User: How does this 72-residue minibinder sit on its target, a LytTR family DNA-binding domain protein from a Chloroflexota bacterium?

Starting design: NENERILNEAEREAYVEKLIKKYSKKVDTDELKARLRAKFIQNVQAALAAGLELDKRDLKDLAQGALFDVQP

Target: MKLDKFVVKPEPGKGVFLDLREIYYIEAEGDDCLFRTARKRRYRHIEPLNEVEARLPSPPFFRIHRSYIVNLNRARELRARGERDSEIKLDPPVNKVLPVSRTAYTELRKLLGI

Co-folded model of the target and the binder:
């Protein structure tokens, strides 16, 4: 069965169903993750980022940095910064600029055919 | 955590002005400073209109986004 949702678990016994399209980025927070959507607050999830990465479709979800997974369908602009970390800016209303590690940038260009 | 606390309107307005002052130092001309201020305020208003509850981290993110937009 293909589910177009991810179940975030802020605590044992509770699940919040997020539509994959609503997720802008996911940030590491210790052994947990924070999911950013265009809704009120970030959603806490009790798994580390690498476990979440393994369970998301890729594309459009992509590990851009040790601390971040981005939804490329919510990306607005990718800006190269030479030999240092590049940057990706997300769509409004989130409007966050995230670092793209050098290794991730190489992989991202390959993925995007650029 | 104090940076994760949702700000009321007065607190948000004060912190927005603090960030404008801080981030204006990162651009060189009065024109760029004015564009940065306008874009940052626009980003804050768009987030509020979408229903986001903003903490200090969110406001810093929106300020950085505005800086990104006004630089080549």
């Amino acid at each position: 069965m293909k589910l177009d949702k991810f179940v975030v678990k802020p605590e044992p016994g509770k699940g919040v169903f997020l539509d994959l399209r609503e997720i802008y980025y996911i940030e590491a927070e210790g052994d947990d993750c924070l999911f950013r959507t265009a809704r009120k607050r970030r959603y806490r999830h009790i798994e580390p980022l690498n476990e979440v990465e393994a369970r998301l479709p890729s594309p459009p979800f992509f590990r851009i940095h040790r601390s971040y997974i981005v939804n490329l369908n919510r990306a607005r602009e990718l800006r190269a910064r030479g030999e240092r970390d590049s940057e990706i800016k997300l769509d409004p209303p989130v409007n966050k600029v995230l670092p793209v590690s050098r290794t991730a940038y190489t992989e991202l260009r390959k993925l995007l055919g650029i | 955590n104090e940076n994760e606390r949702i700000l009321n309107e007065a607190e948000r307005e004060a912190y927005v002005e603090k960030l404008i002052k801080k981030y204006s130092k990162k651009v060189d001309t009065d024109e760029l400073k004015a564009r940065l201020r306008a874009k940052f305020i626009q980003n804050v208003q768009a987030a509020l209109a979408a229903g986001l509850e903003l903490d200090k981290r969110d406001l810093k993110d929106l300020a950085q986004g505005a800086l990104f937009d006004v630089q080549p």

Expert: Its third helix and the preceding loop cover a positively charged patch. Binder Asp55, Asp58 and Asp61 form salt bridges with target Arg42, while binder Phe68 rests against target Glu77, Arg79, Glu87, Lys89 and Val97. All structures and outcomes here are computed, not measured, with each substitution's effect inferred from the modelled interface.

User: What happens to the binder with leucine in place of Glu4, glycine in place of Asn43 and methionine in place of Phe68?

Expert: Glu4 lies near target Glu29, Asn43 touches target Asn95, and Phe68 covers the target's strands. Predicted binding is far weaker, with no reliable placement. Losing the ring may contribute, as may glycine loosening the second helix.

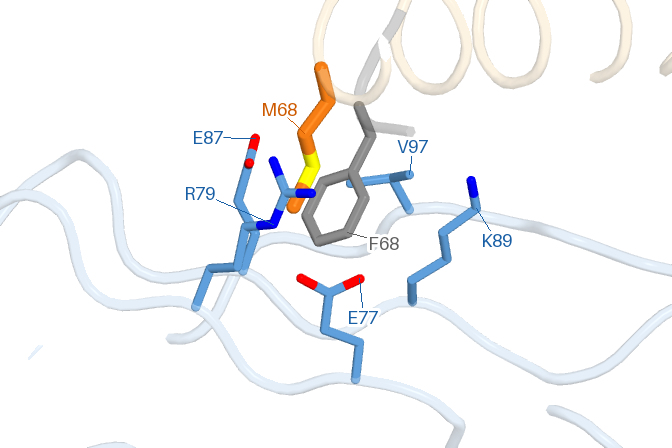
Methionine (orange) in place of Phe68 (gray), with target residues including Arg79 and Val97 in blue. These views use one predicted model apiece and draw its polar contacts as dashes; the text counts only contacts that most of the models share.

User: And glutamate in place of Asp55, tyrosine in place of Asp61 and isoleucine in place of Leu62?

Expert: Both aspartates pair with target Arg42, Asp61 also with target Lys96, and Leu62 grazes the target's Pro93 loop. Predicted binding weakens sharply. The pose is uncertain, perhaps because tyrosine cannot supply Asp61's charge.

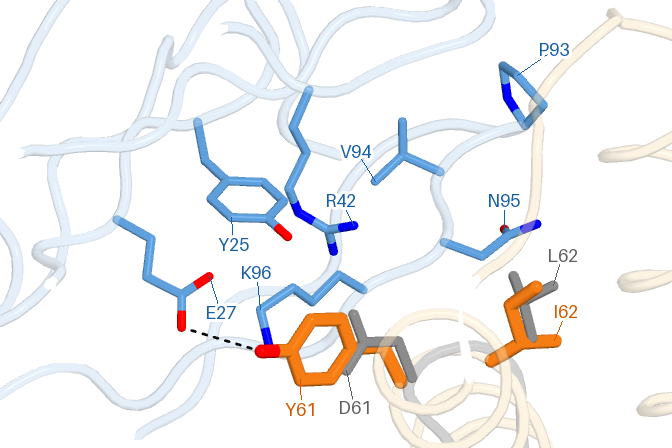
Tyrosine and isoleucine at binder positions 61 and 62, with target Arg42, Pro93 and Lys96.

User: What about isoleucine in place of Leu52, lysine in place of Glu53 and aspartate in place of Arg57?

Expert: In the loop, Leu52 touches target Ala38 and Arg39, and Glu53 pairs with target Lys40 and Arg41. Arg57 sits near like-charged target Arg42. Predicted binding is essentially unchanged, so the start remains the working design. Ile52 meets target Pro93, Lys53 has no lasting partner, and Asp57 bridges to target Arg42, so gains may offset losses.

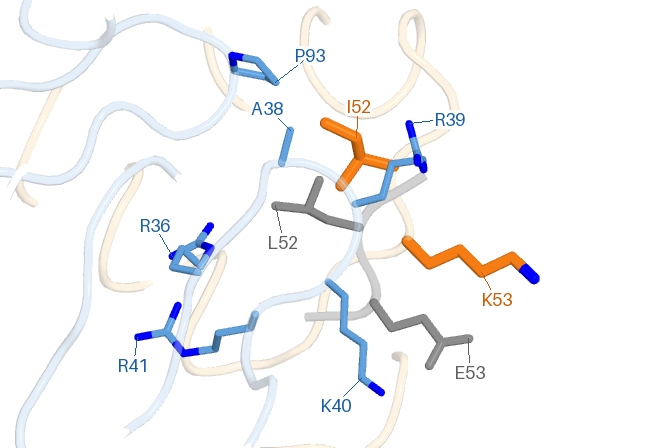
Isoleucine and lysine at binder positions 52 and 53, with target Lys40 and Pro93.

User: Tryptophan in place of Ala46, leucine in place of Ala47 and tyrosine in place of Phe68?

Expert: Both alanines skim target Pro93, and Phe68 lies on the target's strands. This mutant's predicted binding is much weaker. No dependable pose emerges, so crowding is only a guess.

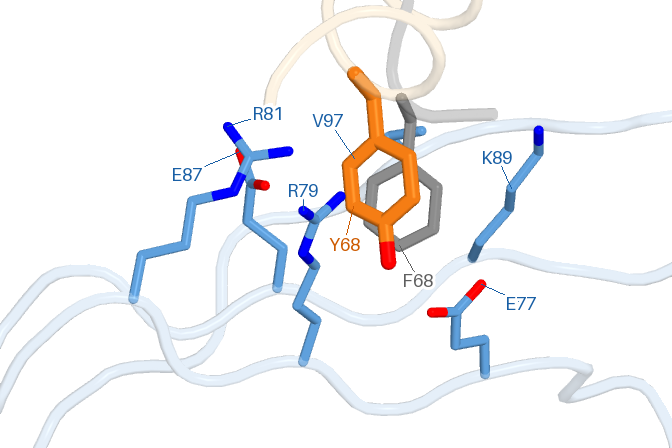
Tyrosine in place of Phe68, with target Arg79 and Val97.

User: Tyrosine in place of Asn43, methionine in place of Leu52 and arginine in place of Gln71?

Expert: Asn43 touches target Asn95, Leu52 meets target Ala38 and Arg39, and Gln71 has a backbone hydrogen bond with target Arg79. Predicted binding is stronger, making this the working design. Tyr43 adds a hydrogen bond to target Lys89, Met52 spans target Ala38 and Pro93, and Arg71 keeps the backbone bond. Longer reach at 43 and 52 plausibly helps.

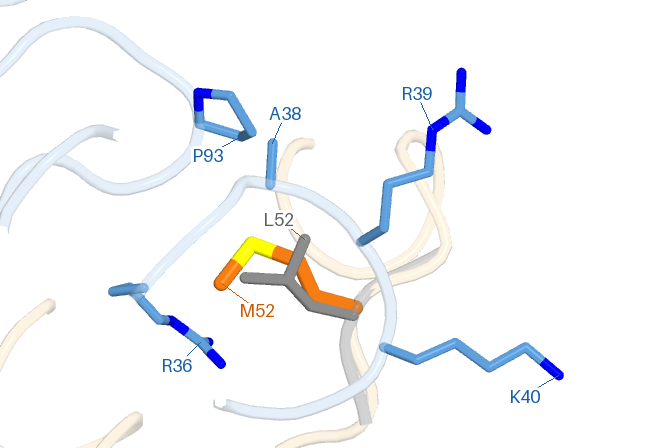
Methionine in place of Leu52, with target Ala38 and Pro93.

User: How about tryptophan in place of Met52 and tyrosine in place of Asp58?

Expert: Met52 lies between two target loops, and Asp58 pairs with target Arg36 and Arg42. The result is far weaker predicted binding and no trustworthy pose. Added bulk and lost charge are both possible causes.

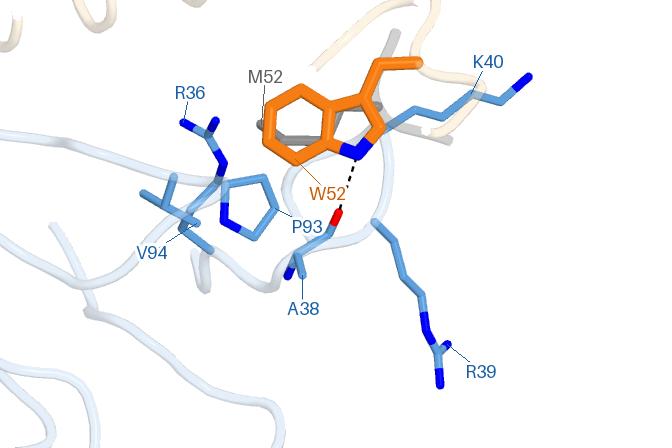
Tryptophan in place of Met52, with target Ala38 and Pro93.

User: Aspartate in place of Glu53, tryptophan in place of Arg57 and glutamate in place of Arg71?

Expert: Glu53 holds target Lys40 and Arg41, Arg57 leans on target Arg42, and Arg71 bonds with target Arg79. Predicted binding becomes much weaker. Glu71 pairs with target Arg81, but Asp53 only brushes target Arg39 and Trp57 finds no steady partner. Binder Asp61 also loses target Arg42, so the losses seem to dominate.

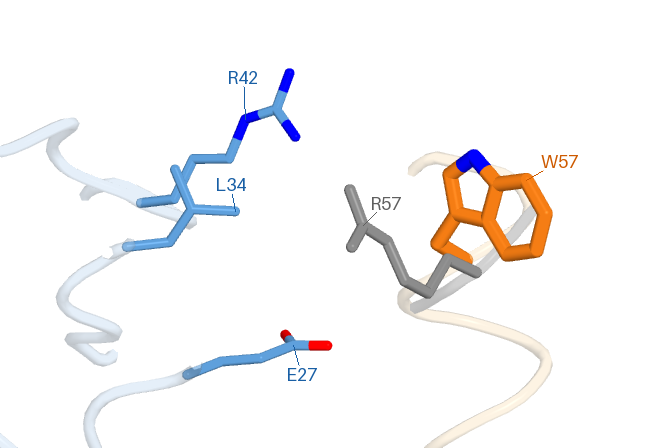
Tryptophan in place of Arg57, with target Glu27, Leu34 and Arg42.

User: Arginine in place of both Lys39 and Pro72?

Expert: Binder Lys39 has no regular contact, while Pro72 makes a backbone hydrogen bond with target Arg81. Predicted binding strengthens, and both substitutions join the working design. Binder Arg39 stays unengaged. Arg72 pairs with target Glu77, a possible explanation, although it also approaches positive target Arg79.

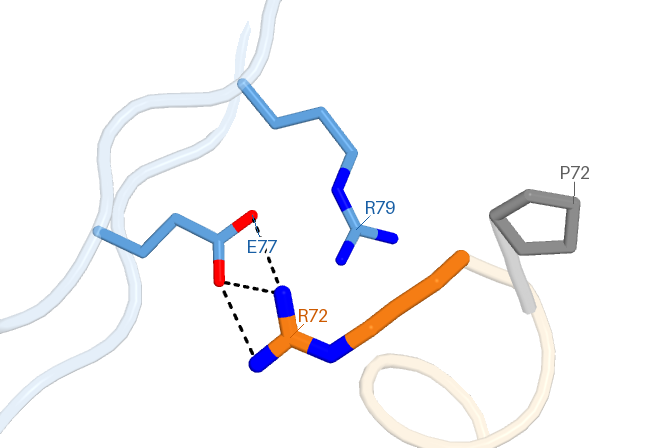
Arginine in place of Pro72, with target Glu77 and Arg79.

User: Serine in place of Asp55, alanine in place of Gly65 and glutamine in place of Arg72?

Expert: Asp55 and Arg72 pair with target Arg42 and Glu77 respectively, and Gly65's backbone bonds to target Lys89. Binding is predicted to be far weaker, with the placement unresolved. Neutral residues cannot keep those salt bridges, and alanine may crowd a close approach.

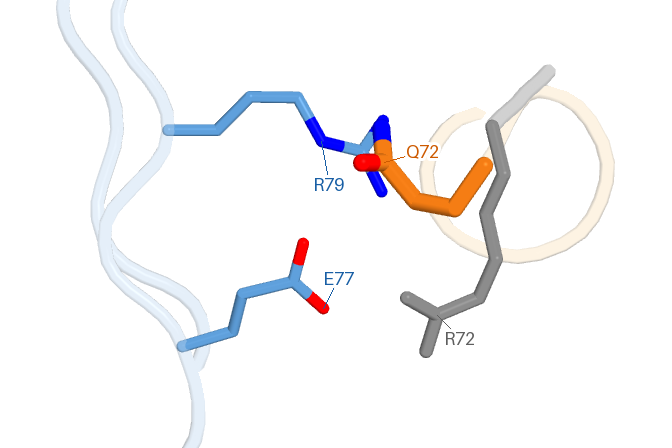
Glutamine in place of Arg72, overlaid on the earlier pose with target Glu77 and Arg79.

User: Asparagine in place of Glu4, valine in place of Ala50 and methionine in place of Arg57?

Expert: Glu4 neighbors target Glu29, Ala50 touches target Pro93, and Arg57 now pairs with target Glu27 and Glu29. Much weaker predicted binding follows, without a credible pose. Lost salt bridges or valine's bulk could be responsible.

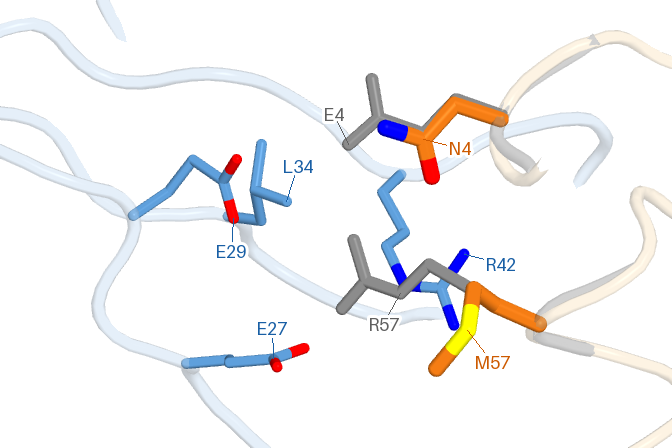
Methionine and asparagine at binder positions 57 and 4, overlaid on the earlier pose with target Glu27 and Glu29.

User: Leucine in place of Arg57, asparagine in place of Asp61 and methionine in place of Phe68?

Expert: Arg57 engages those glutamates, Asp61 holds target Arg42 and Lys96, and Phe68 covers the target's strands. Predicted binding is greatly weakened. The mutant has no clear placement, perhaps because its third helix loses both charge pairing and aromatic packing.

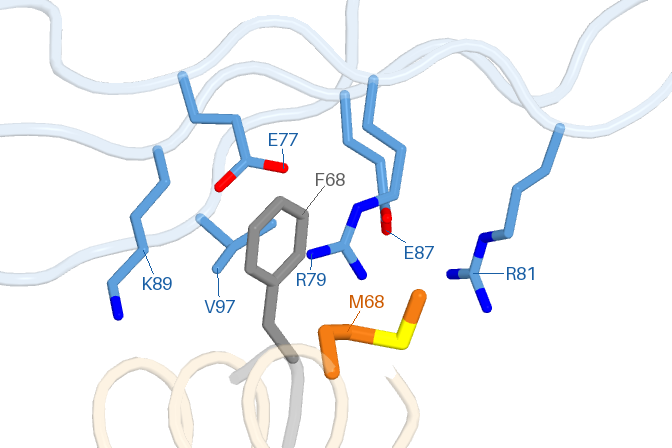
Methionine in place of Phe68, overlaid on the earlier pose with target Arg79 and Val97.

User: Glycine in place of Glu4, serine in place of Ala50 and alanine in place of Asp61?

Expert: On the target, Glu4 is near Glu29, Ala50 meets Pro93, and Asp61 bridges Arg42 and Lys96. Predicted binding comes out far weaker. Gly4 makes no stable contact, while Ser50 and Ala61 still touch target Pro93 and Lys96 respectively. The missing salt bridges are the likeliest cause.

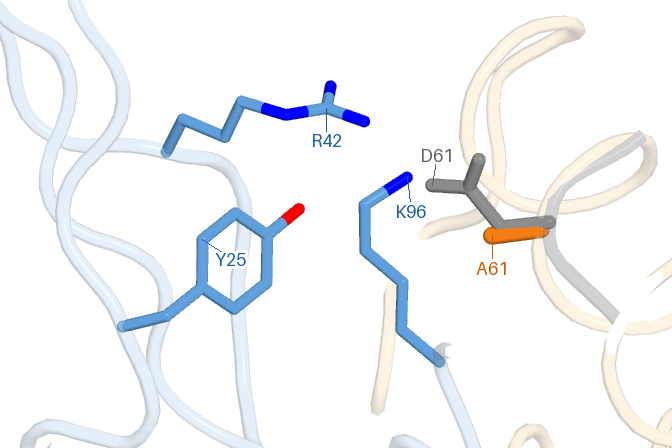
Alanine in place of Asp61, with target Arg42 and Lys96.

User: Histidine in place of both Tyr43 and Arg71, with asparagine in place of Gln64?

Expert: Tyr43 contacts target Lys89 and Asn95, while Arg71 and Gln64 graze target Arg79 and Val97 respectively. Stronger predicted binding makes this the working design. His43 hydrogen-bonds to both target Lys89 and Asn95, as suits a ring that can donate and accept. It may explain the gain, since Asn64 and His71 remain peripheral.

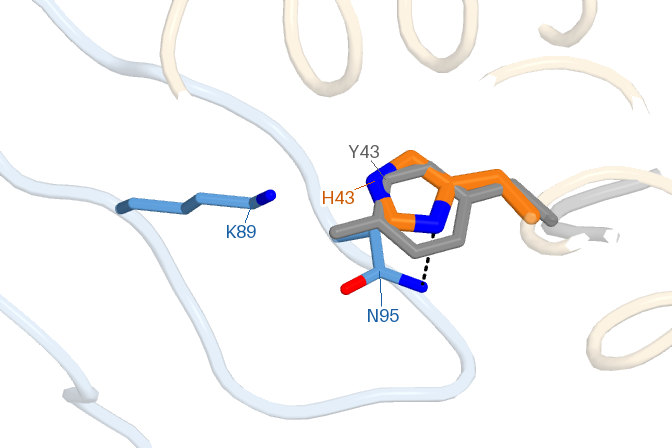
Histidine in place of Tyr43, with target Lys89 and Asn95.

User: Phenylalanine in place of Ala46, isoleucine in place of Leu62 and histidine in place of Phe68?

Expert: Ala46 and Leu62 skim the target's Pro93 loop, and Phe68 spans its strands. Predicted binding is much weaker. Phe46 gains packing against target Pro92 and Pro93, but His68 gives up target Glu77 and Lys89, and binder His43 loses its hydrogen bonds. Those losses probably outweigh the gain.

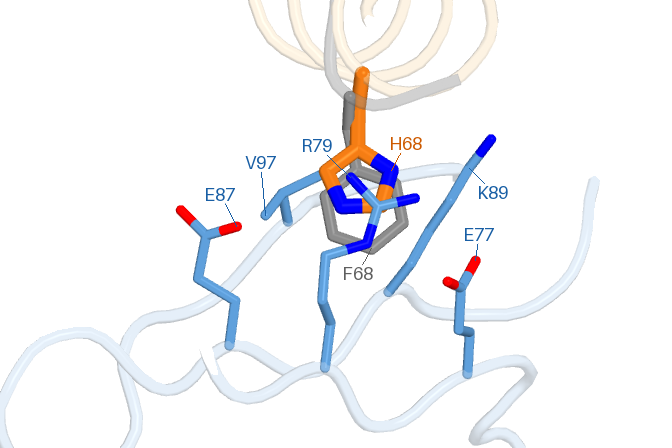
Histidine in place of Phe68, with target Arg79, Lys89 and Val97.

User: Proline in place of Met52, threonine in place of Asp58 and tryptophan in place of Arg72?

Expert: Met52 touches target Arg36, Ala38 and Pro93, Asp58 pairs with target Arg36 and Arg42, and Arg72 now only brushes the target. Predicted binding weakens greatly. Pro52 disengages, Thr58 and Trp72 make only glancing contact, and binder Glu53 loses its backbone bond to target Lys40. Proline may distort the loop, compounding the lost charge.

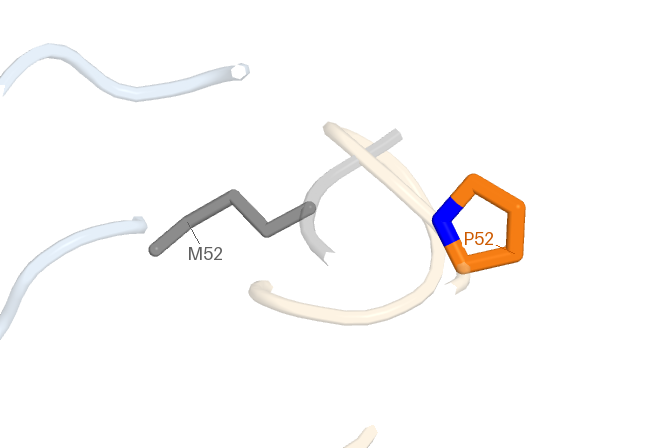
Proline in place of Met52, with the old binder overlaid on the new pose.

User: Asparagine in place of Ala47, serine in place of Asp55 and lysine in place of Leu62?

Expert: Ala47 and Leu62 lightly touch target Pro93, and Asp55 pairs with target Arg42. Predicted binding is far weaker. The binder sits differently, with Asn47 bonding to target Glu27 and Tyr68, and Lys62 to target Glu27 and Glu29. The more positive surface may favor this acidic patch.

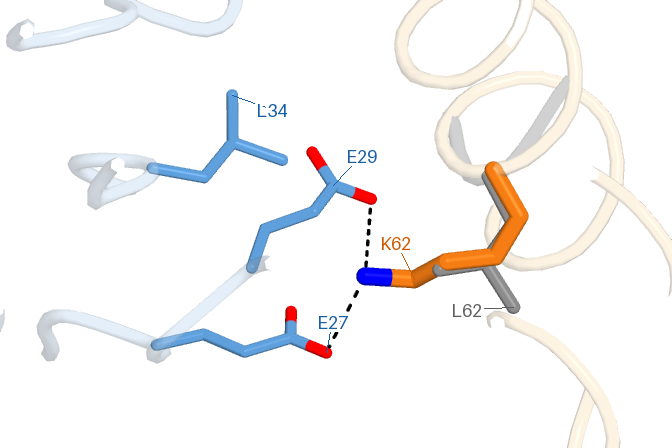
Lysine in place of Leu62, with target Glu27 and Glu29 and the old binder overlaid on the new pose.

User: Which design is best overall?

Expert: The working design carrying Arg39, His43, Met52, Asn64, His71 and Arg72. Its interface is confidently modelled, and predicted binding is far stronger than at the start.

Final design: NENERILNEAEREAYVEKLIKKYSKKVDTDELKARLRARFIQHVQAALAAGMELDKRDLKDLANGALFDVHR

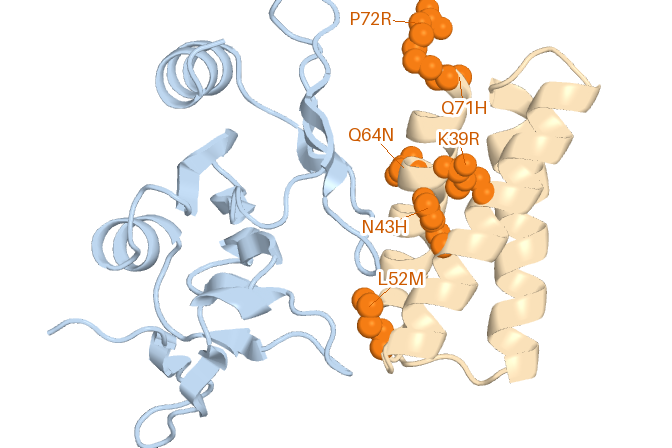
The final complex, with target pale blue, binder pale orange and changed side chains as orange spheres.

User: What does this target want from a binder?

Expert: The predictions favor aspartates at binder positions 55, 58 and 61, facing the target's Arg36, Arg42 and Lys96, and phenylalanine at 68 across its strands. Around target Lys89, they favor a hydrogen-bonding ring at 43, alongside the retained Gly65 and Asp69. Near target Pro93, flexible methionine suits 52, with alanines at 46, 47 and 50.

They disfavor removing those three aspartates, replacing Phe68, adding bulk at those alanines, or putting proline or tryptophan at 52. Every mutant combines substitutions, so each single-position preference remains an inference.